# Minibinder variants against an IDEAL domain-containing protein

The target is an IDEAL domain-containing protein from Bacillaceae.

Target sequence: MNNHHKSYKDNMKQRAMKKKQEQETFELELYAQLILDEAVFTFQEERHQQTIDQALDQRDEKAFKEASEQYVAFLRSYKQELHFD

Starting binder sequence: SLSLEMLKKVQNTPIAKKVIKVLGESEDLDDDSEVNEIIEGLSPEEKEAMYRLIEEAKKTIRRLRKAQ

Predicted starting complex, target first:
């Protein structure tokens, strides 16, 4: 009787602790993924801006048009991802 | 020079997520000792990508902490 009651309470505490750990792990994984996604976006935006700036410095109209079109396409694909919440 | 391909490769590793979690829990983001232990085994190219991710992550974490 007493051992059965203690085993039941111990099992409930163990399951509650595991559930809490699983929730915290999920939240940390989501948090980490969002931060990593922002870091990659920032790098891509800087790379696009550098390509545009280089075309302007060289006064290369064809390179500027191509780089600008690629930048717009990049922003469009990023905007599409934000709307898939 | 750091490539987008290397950055995406490193981003998709368990090591990168562990680093971000350590940074998010750190009280002093200027103390890199634990992060440097985690990434010690990476190649030079992977470390360059990881350091770029870390610098951007620190900016984001500081911004989030100020918004609270």
């Amino acid at each position: 009787m007493n051992n059965h009651h203690k085993s039941y309470k111990d099992n409930m505490k163990q399951r509650a602790m595991k559930k809490k750990q699983e929730q915290e792990t999920f939240e940390l994984e989501l948090y980490a993924q969002l931060i990593l996604d922002e870091a990659v976006f920032t790098f891509q935006e800087e790379r696009h801006q550098q390509t545009i700036d280089q075309a302007l410095d060289q006064r290369d109209e064809k390179a500027f048009k191509e780089a600008s079109e690629q930048y717009v396409a990049f922003l469009r694909s990023y905007k599409q991802e934000l709307h898939f919440d | 020079s750091l490539s987008l391909e290397m950055l995406k490769k490193v981003q998709n590793t368990p090591i990168a997520k562990k680093v971000i979690k350590v940074l998010g829990e750190s009280e002093d983001l200027d103390d890199d000792s634990e992060v440097n232990e985690i990434i010690e085994g990476l190649s030079p190219e992977e470390k360059e990508a990881m350091y770029r991710l870390i610098e951007e992550a620190k900016k984001t974490i500081r911004r989030l902490r100020k918004a609270q």

All structures and binding outcomes here are computed predictions, not measurements.

## Variant 1: T60Y

If T60Y were made in the starting binder, would predicted binding suffer?

Result: Yes, it would suffer. Thr60, in binder helix 4, hydrogen-bonds to target Glu38. Tyrosine may be too long to keep that bond, but the variant cannot be placed reliably on the target.

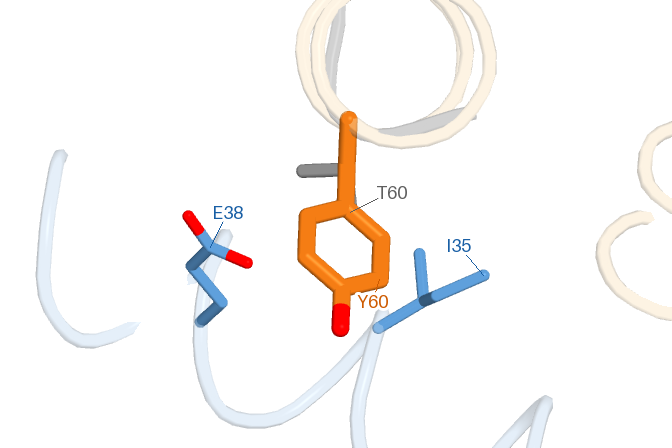
T60Y laid onto the earlier pose near target Ile35 and Glu38, with the old side chain gray, the new one orange and target residues blue. Each close-up shows one of several predicted models, with close polar atoms joined by dashes; the description keeps to bonds found in a majority of the models.

## Variant 2: I61Y

Assume I61Y is introduced. Is binding predicted to drop?

Result: Yes, it is predicted to drop. Ile61, in binder helix 4, only grazes target Tyr31 and Ile35. The tyrosine variant's position is uncertain, so contacts do not explain the loss.

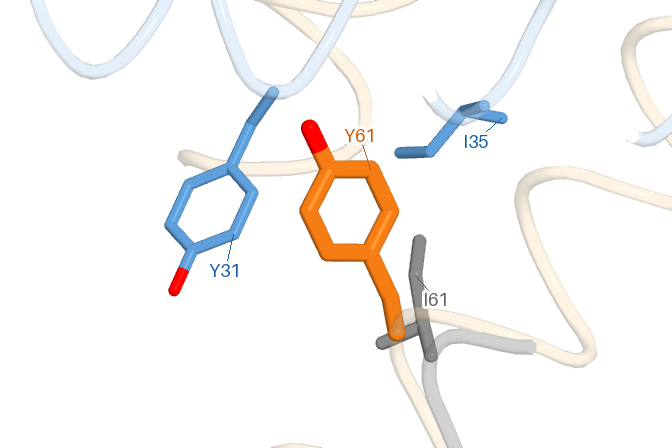
I61Y beside target Tyr31 and Ile35.

## Variant 3: L64V

Should L64V be avoided?

Result: Yes, predicted binding drops. Leu64, late in binder helix 4, rests against target Tyr31. The shorter valine may not reach that ring, though no dependable model shows this.

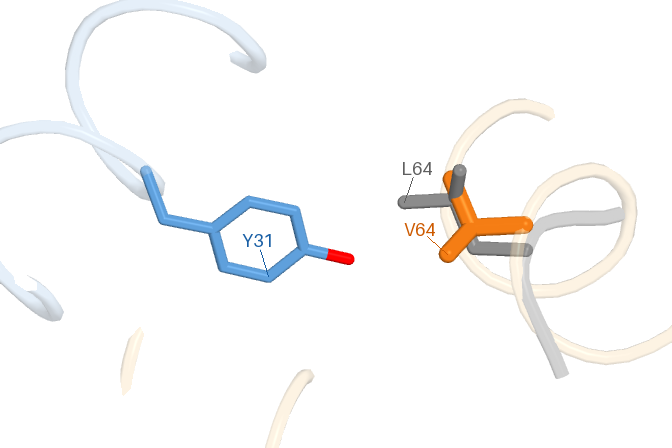
L64V beside target Tyr31.

## Variant 4: L7F

Does L7F reduce how well the binder holds the target?

Result: Yes, the modelled hold is reduced. Leu7, in binder helix 1, nestles against target Val40 and Phe43. Phenylalanine leaves the binding arrangement unresolved, perhaps because its rigid ring fits this hydrophobic patch less well.

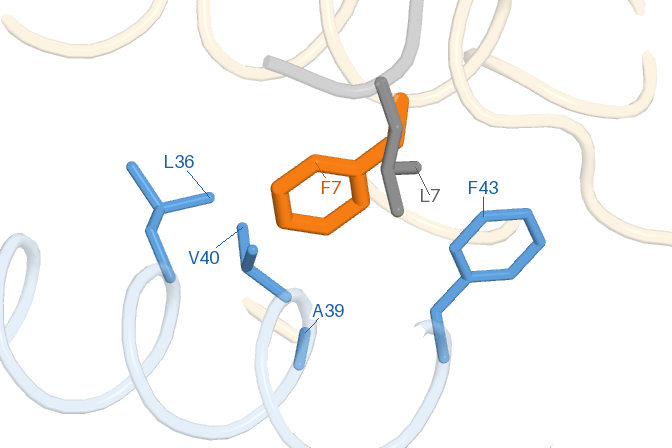
L7F with target Leu36, Ala39, Val40 and Phe43.

## Variant 5: A57V

Is it true that A57V would leave binding unaffected?

Result: No, predicted binding would drop. Ala57, in binder helix 4, lightly brushes target Ile35. Branched valine may crowd this spot or suit the helix less, but its contacts cannot be established.

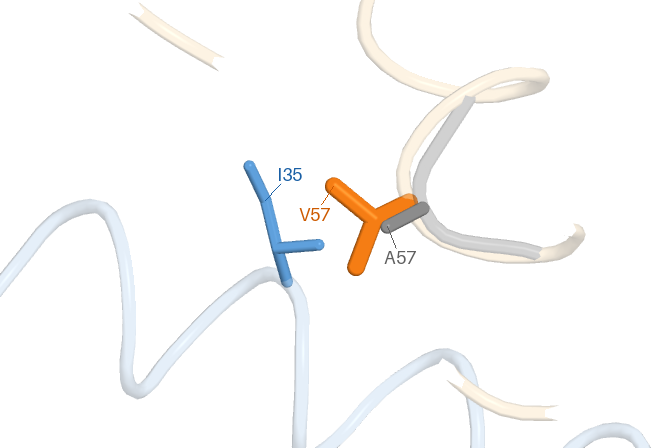
A57V laid onto the earlier pose near target Ile35.

## Variant 6: L2A

Does L2A leave binding unchanged?

Result: No, computed binding goes down. Leu2, in a binder loop, lies against target Phe43 and makes a backbone hydrogen bond to target Arg47. Alanine probably gives up the hydrophobic contact, although the resulting complex is uncertain.

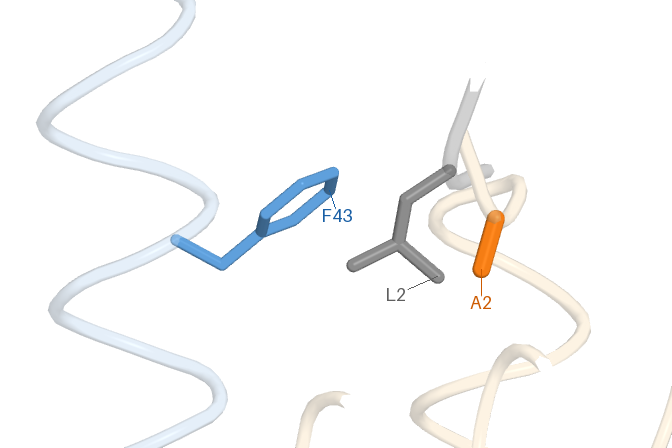
L2A beside target Phe43.

## Variant 7: L4W

If L4W were made, would binding suffer?

Result: Yes, it is expected to suffer. Leu4, in binder helix 1, contacts target Phe43 and Gln44. Tryptophan yields no trustworthy placement, possibly because it is too bulky.

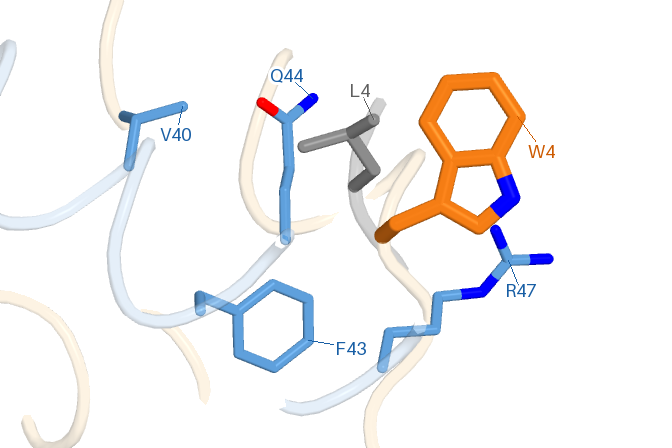
L4W with target Val40, Phe43, Gln44 and Arg47.

## Variant 8: Q11A

Assume Q11A is introduced. Is binding predicted to drop?

Result: No, it is predicted to rise. Gln11, in binder helix 1, lies against target Leu36 and Val40, hydrogen-bonding to the target's Asp37 and Leu36 backbone. Alanine loses those bonds and only skims Leu36 and Val40. Fitting glutamine here may cost more than its bonds repay. Q11A is carried forward, replacing the start as the running best.

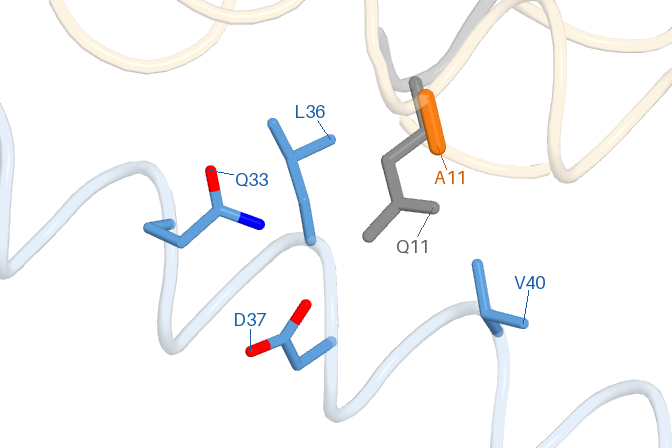
Q11A with target Gln33, Leu36, Asp37 and Val40.

## Variant 9: L53K

Should L53K be avoided?

Result: Yes, predicted binding drops sharply against the running best. Leu53, in binder helix 4, meets target Leu36. With lysine, no credible complex emerges, plausibly because burying a charge against leucine is costly.

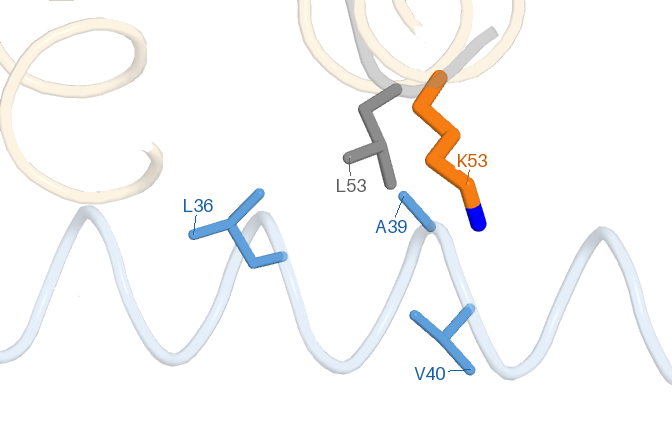
L53K laid onto the earlier pose near target Leu36, Ala39 and Val40.

## Variant 10: A16Q

Does A16Q loosen the binder's hold?

Result: Yes, the predicted hold is greatly reduced. Ala16, in binder helix 2, sits against target Leu36. The larger, polar glutamine may lack room there, but the model is too uncertain to tell.

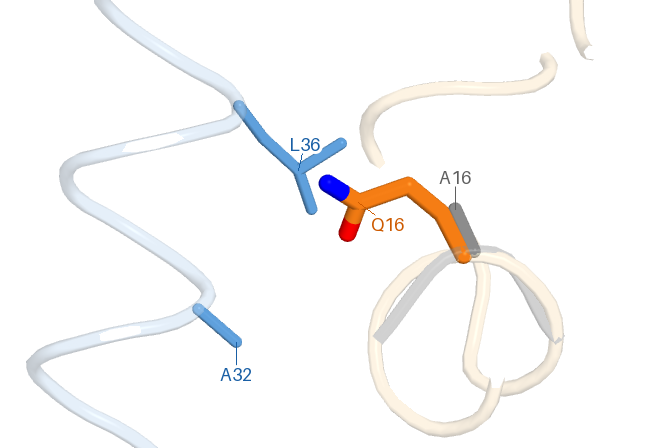
A16Q laid onto the earlier pose near target Ala32 and Leu36.

## Variant 11: R52F

Is it true that R52F would leave binding unaffected?

Result: No, modelled binding would rise. Arg52, in binder helix 4, leans on target Phe43 and forms a salt bridge with target Glu46. Phenylalanine keeps only the Phe43 contact, suggesting that aromatic packing is worth more here than the charge pair. R52F joins Q11A in the running best.

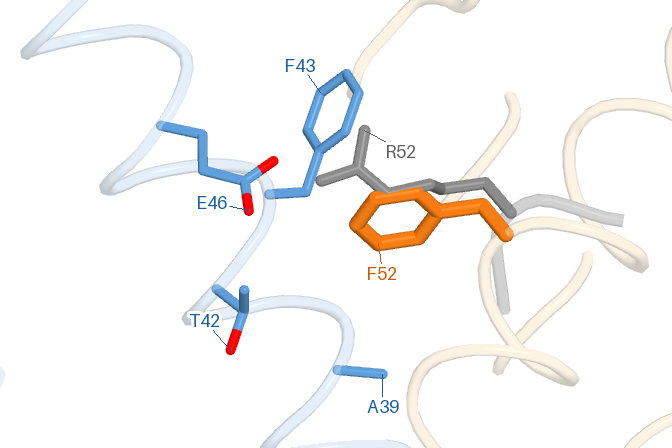
R52F with target Ala39, Thr42, Phe43 and Glu46.

## Variant 12: T60L

Does T60L leave binding unchanged?

Result: No, predicted binding falls steeply. In the running best, Thr60 touches target Ile35 and hydrogen-bonds to target Glu38. Leucine retains only the Ile35 contact. Binder Arg63 also loses its salt bridge to Glu38, and binder Lys17 its hydrogen bond to target Gln33. Together with T60Y, this suggests a need for a small polar side chain.

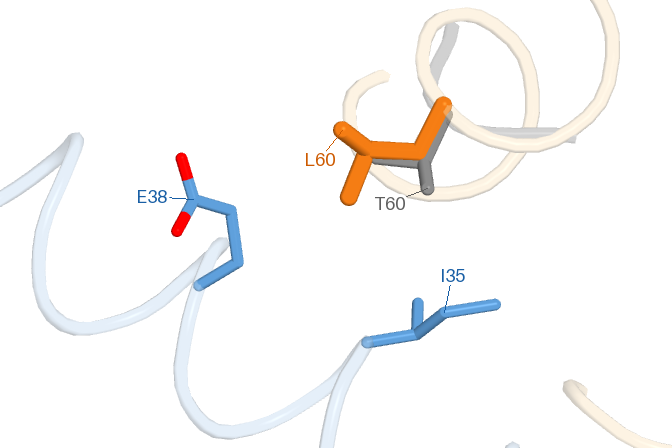
T60L beside target Ile35 and Glu38.

## Variant 13: K17R

If K17R were made, would binding suffer?

Result: Yes, computed binding would suffer. Lys17, in binder helix 2, forms a salt bridge with target Glu29 and a hydrogen bond with target Gln33. Arginine keeps the hydrogen bond but loses the bridge, so shape appears to matter as well as charge.

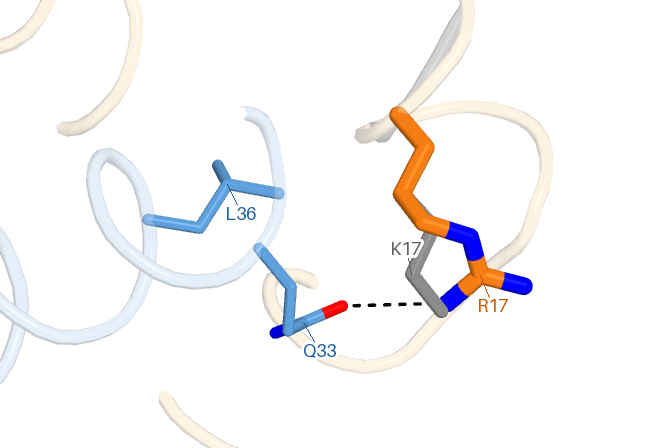
K17R near target Gln33 and Leu36, with the old binder laid onto the new pose.

## Variant 14: A11T

Assume A11T is introduced. Is binding predicted to drop?

Result: Yes, it is predicted to drop. Binder Ala11 has only glancing contact with target Gln33, Leu36 and Val40. Threonine presses against Leu36 and Val40, while binder Phe52 gains contact with target Ala39. The added contacts do not explain the loss, though threonine's branching may suit this helical site poorly.

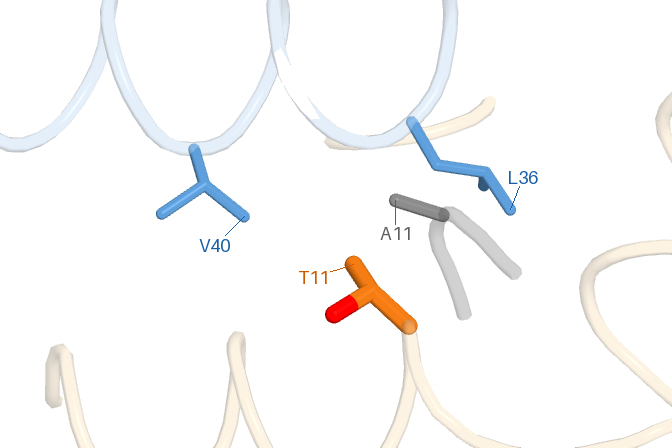
A11T beside target Leu36 and Val40.

## Variant 15: A57G

Should A57G be avoided?

Result: Not necessarily; it is predicted to be roughly neutral. Glycine, like alanine, just brushes target Ile35, though binder Glu56 loses contact with target Thr42. Alongside A57V, this suggests that staying small is what matters. The running best keeps Ala57.

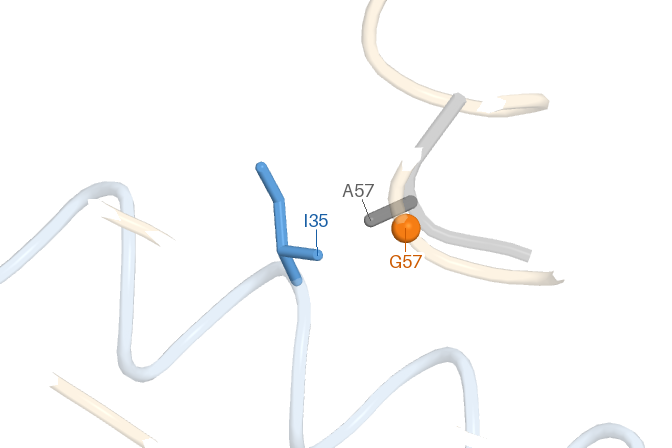
A57G beside target Ile35.

## Variant 16: A11H

Does A11H weaken the binder's hold?

Result: Yes, the modelled hold is much weaker. Binder Ala11 sits lightly against target Gln33, Leu36 and Val40, whereas histidine gives no reliable arrangement. Glutamine, threonine and histidine all trail alanine, suggesting that this site disfavors larger, more polar side chains.

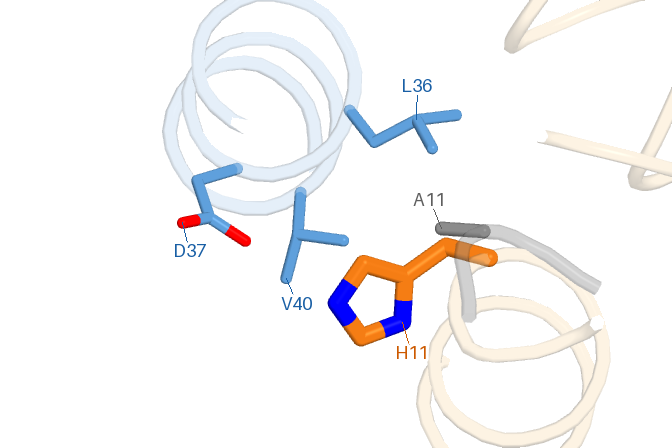
A11H with target Leu36, Asp37 and Val40.

## Variant 17: G24L

Is it true that G24L would leave binding unaffected?

Result: No, predicted binding would rise greatly. Gly24, in binder helix 2, has no consistent target contact. Leucine reaches target Leu28, Tyr31, Ala32 and Ile35, probably burying an underused hydrophobic patch; it may also steady the helix. Binder Lys17 gains packing against target Ala32 and Leu36, and binder Ile61 replaces Thr60 against target Ile35. G24L joins the running best.

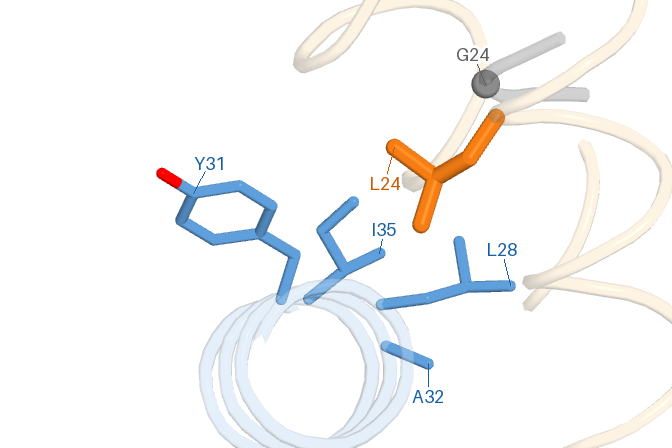
G24L with target Leu28, Tyr31, Ala32 and Ile35.

## Q11A, G24L and R52F together

The overall best design carries these three mutations. Its interface is modelled with confidence, and its predicted binding far exceeds that of the start.

Final binder sequence: SLSLEMLKKVANTPIAKKVIKVLLESEDLDDDSEVNEIIEGLSPEEKEAMYFLIEEAKKTIRRLRKAQ

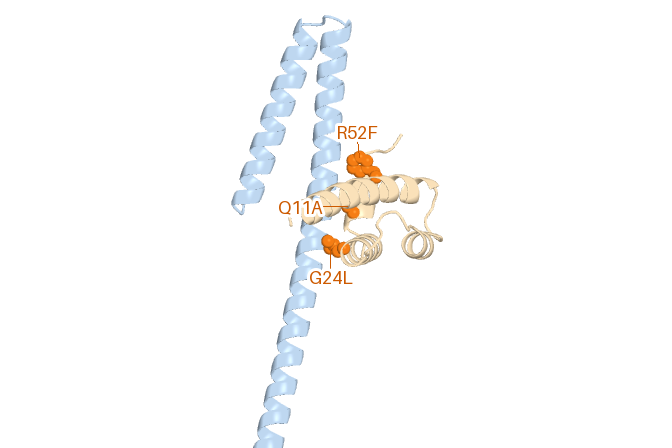
The whole final complex, with the target pale blue, the binder pale orange and side chains that differ from the start as orange spheres.

## What this target wants from a binder

The predictions favor hydrophobic coverage of the target's helical face from Leu28 to Phe43. Binder Leu24 and Ile20 cover the region around target Ala32 and Ile35, and binder Leu53 meets target Leu36. Binder Leu2, Leu4, Leu7 and aromatic Phe52 gather around target Phe43.

They also favor polar partners for the target's acidic residues: binder Lys17 and Lys21 for Glu29, and binder Thr60 and Arg63 for Glu38.

Elsewhere on the binder, the predictions prefer small side chains: alanine at 11 and 16, and alanine or glycine at 57. They argue against enlarging these residues or Thr60, shortening Leu2 or Leu64, putting lysine at 53 or arginine at 17, and introducing the tested aromatics at 4, 7 and 61.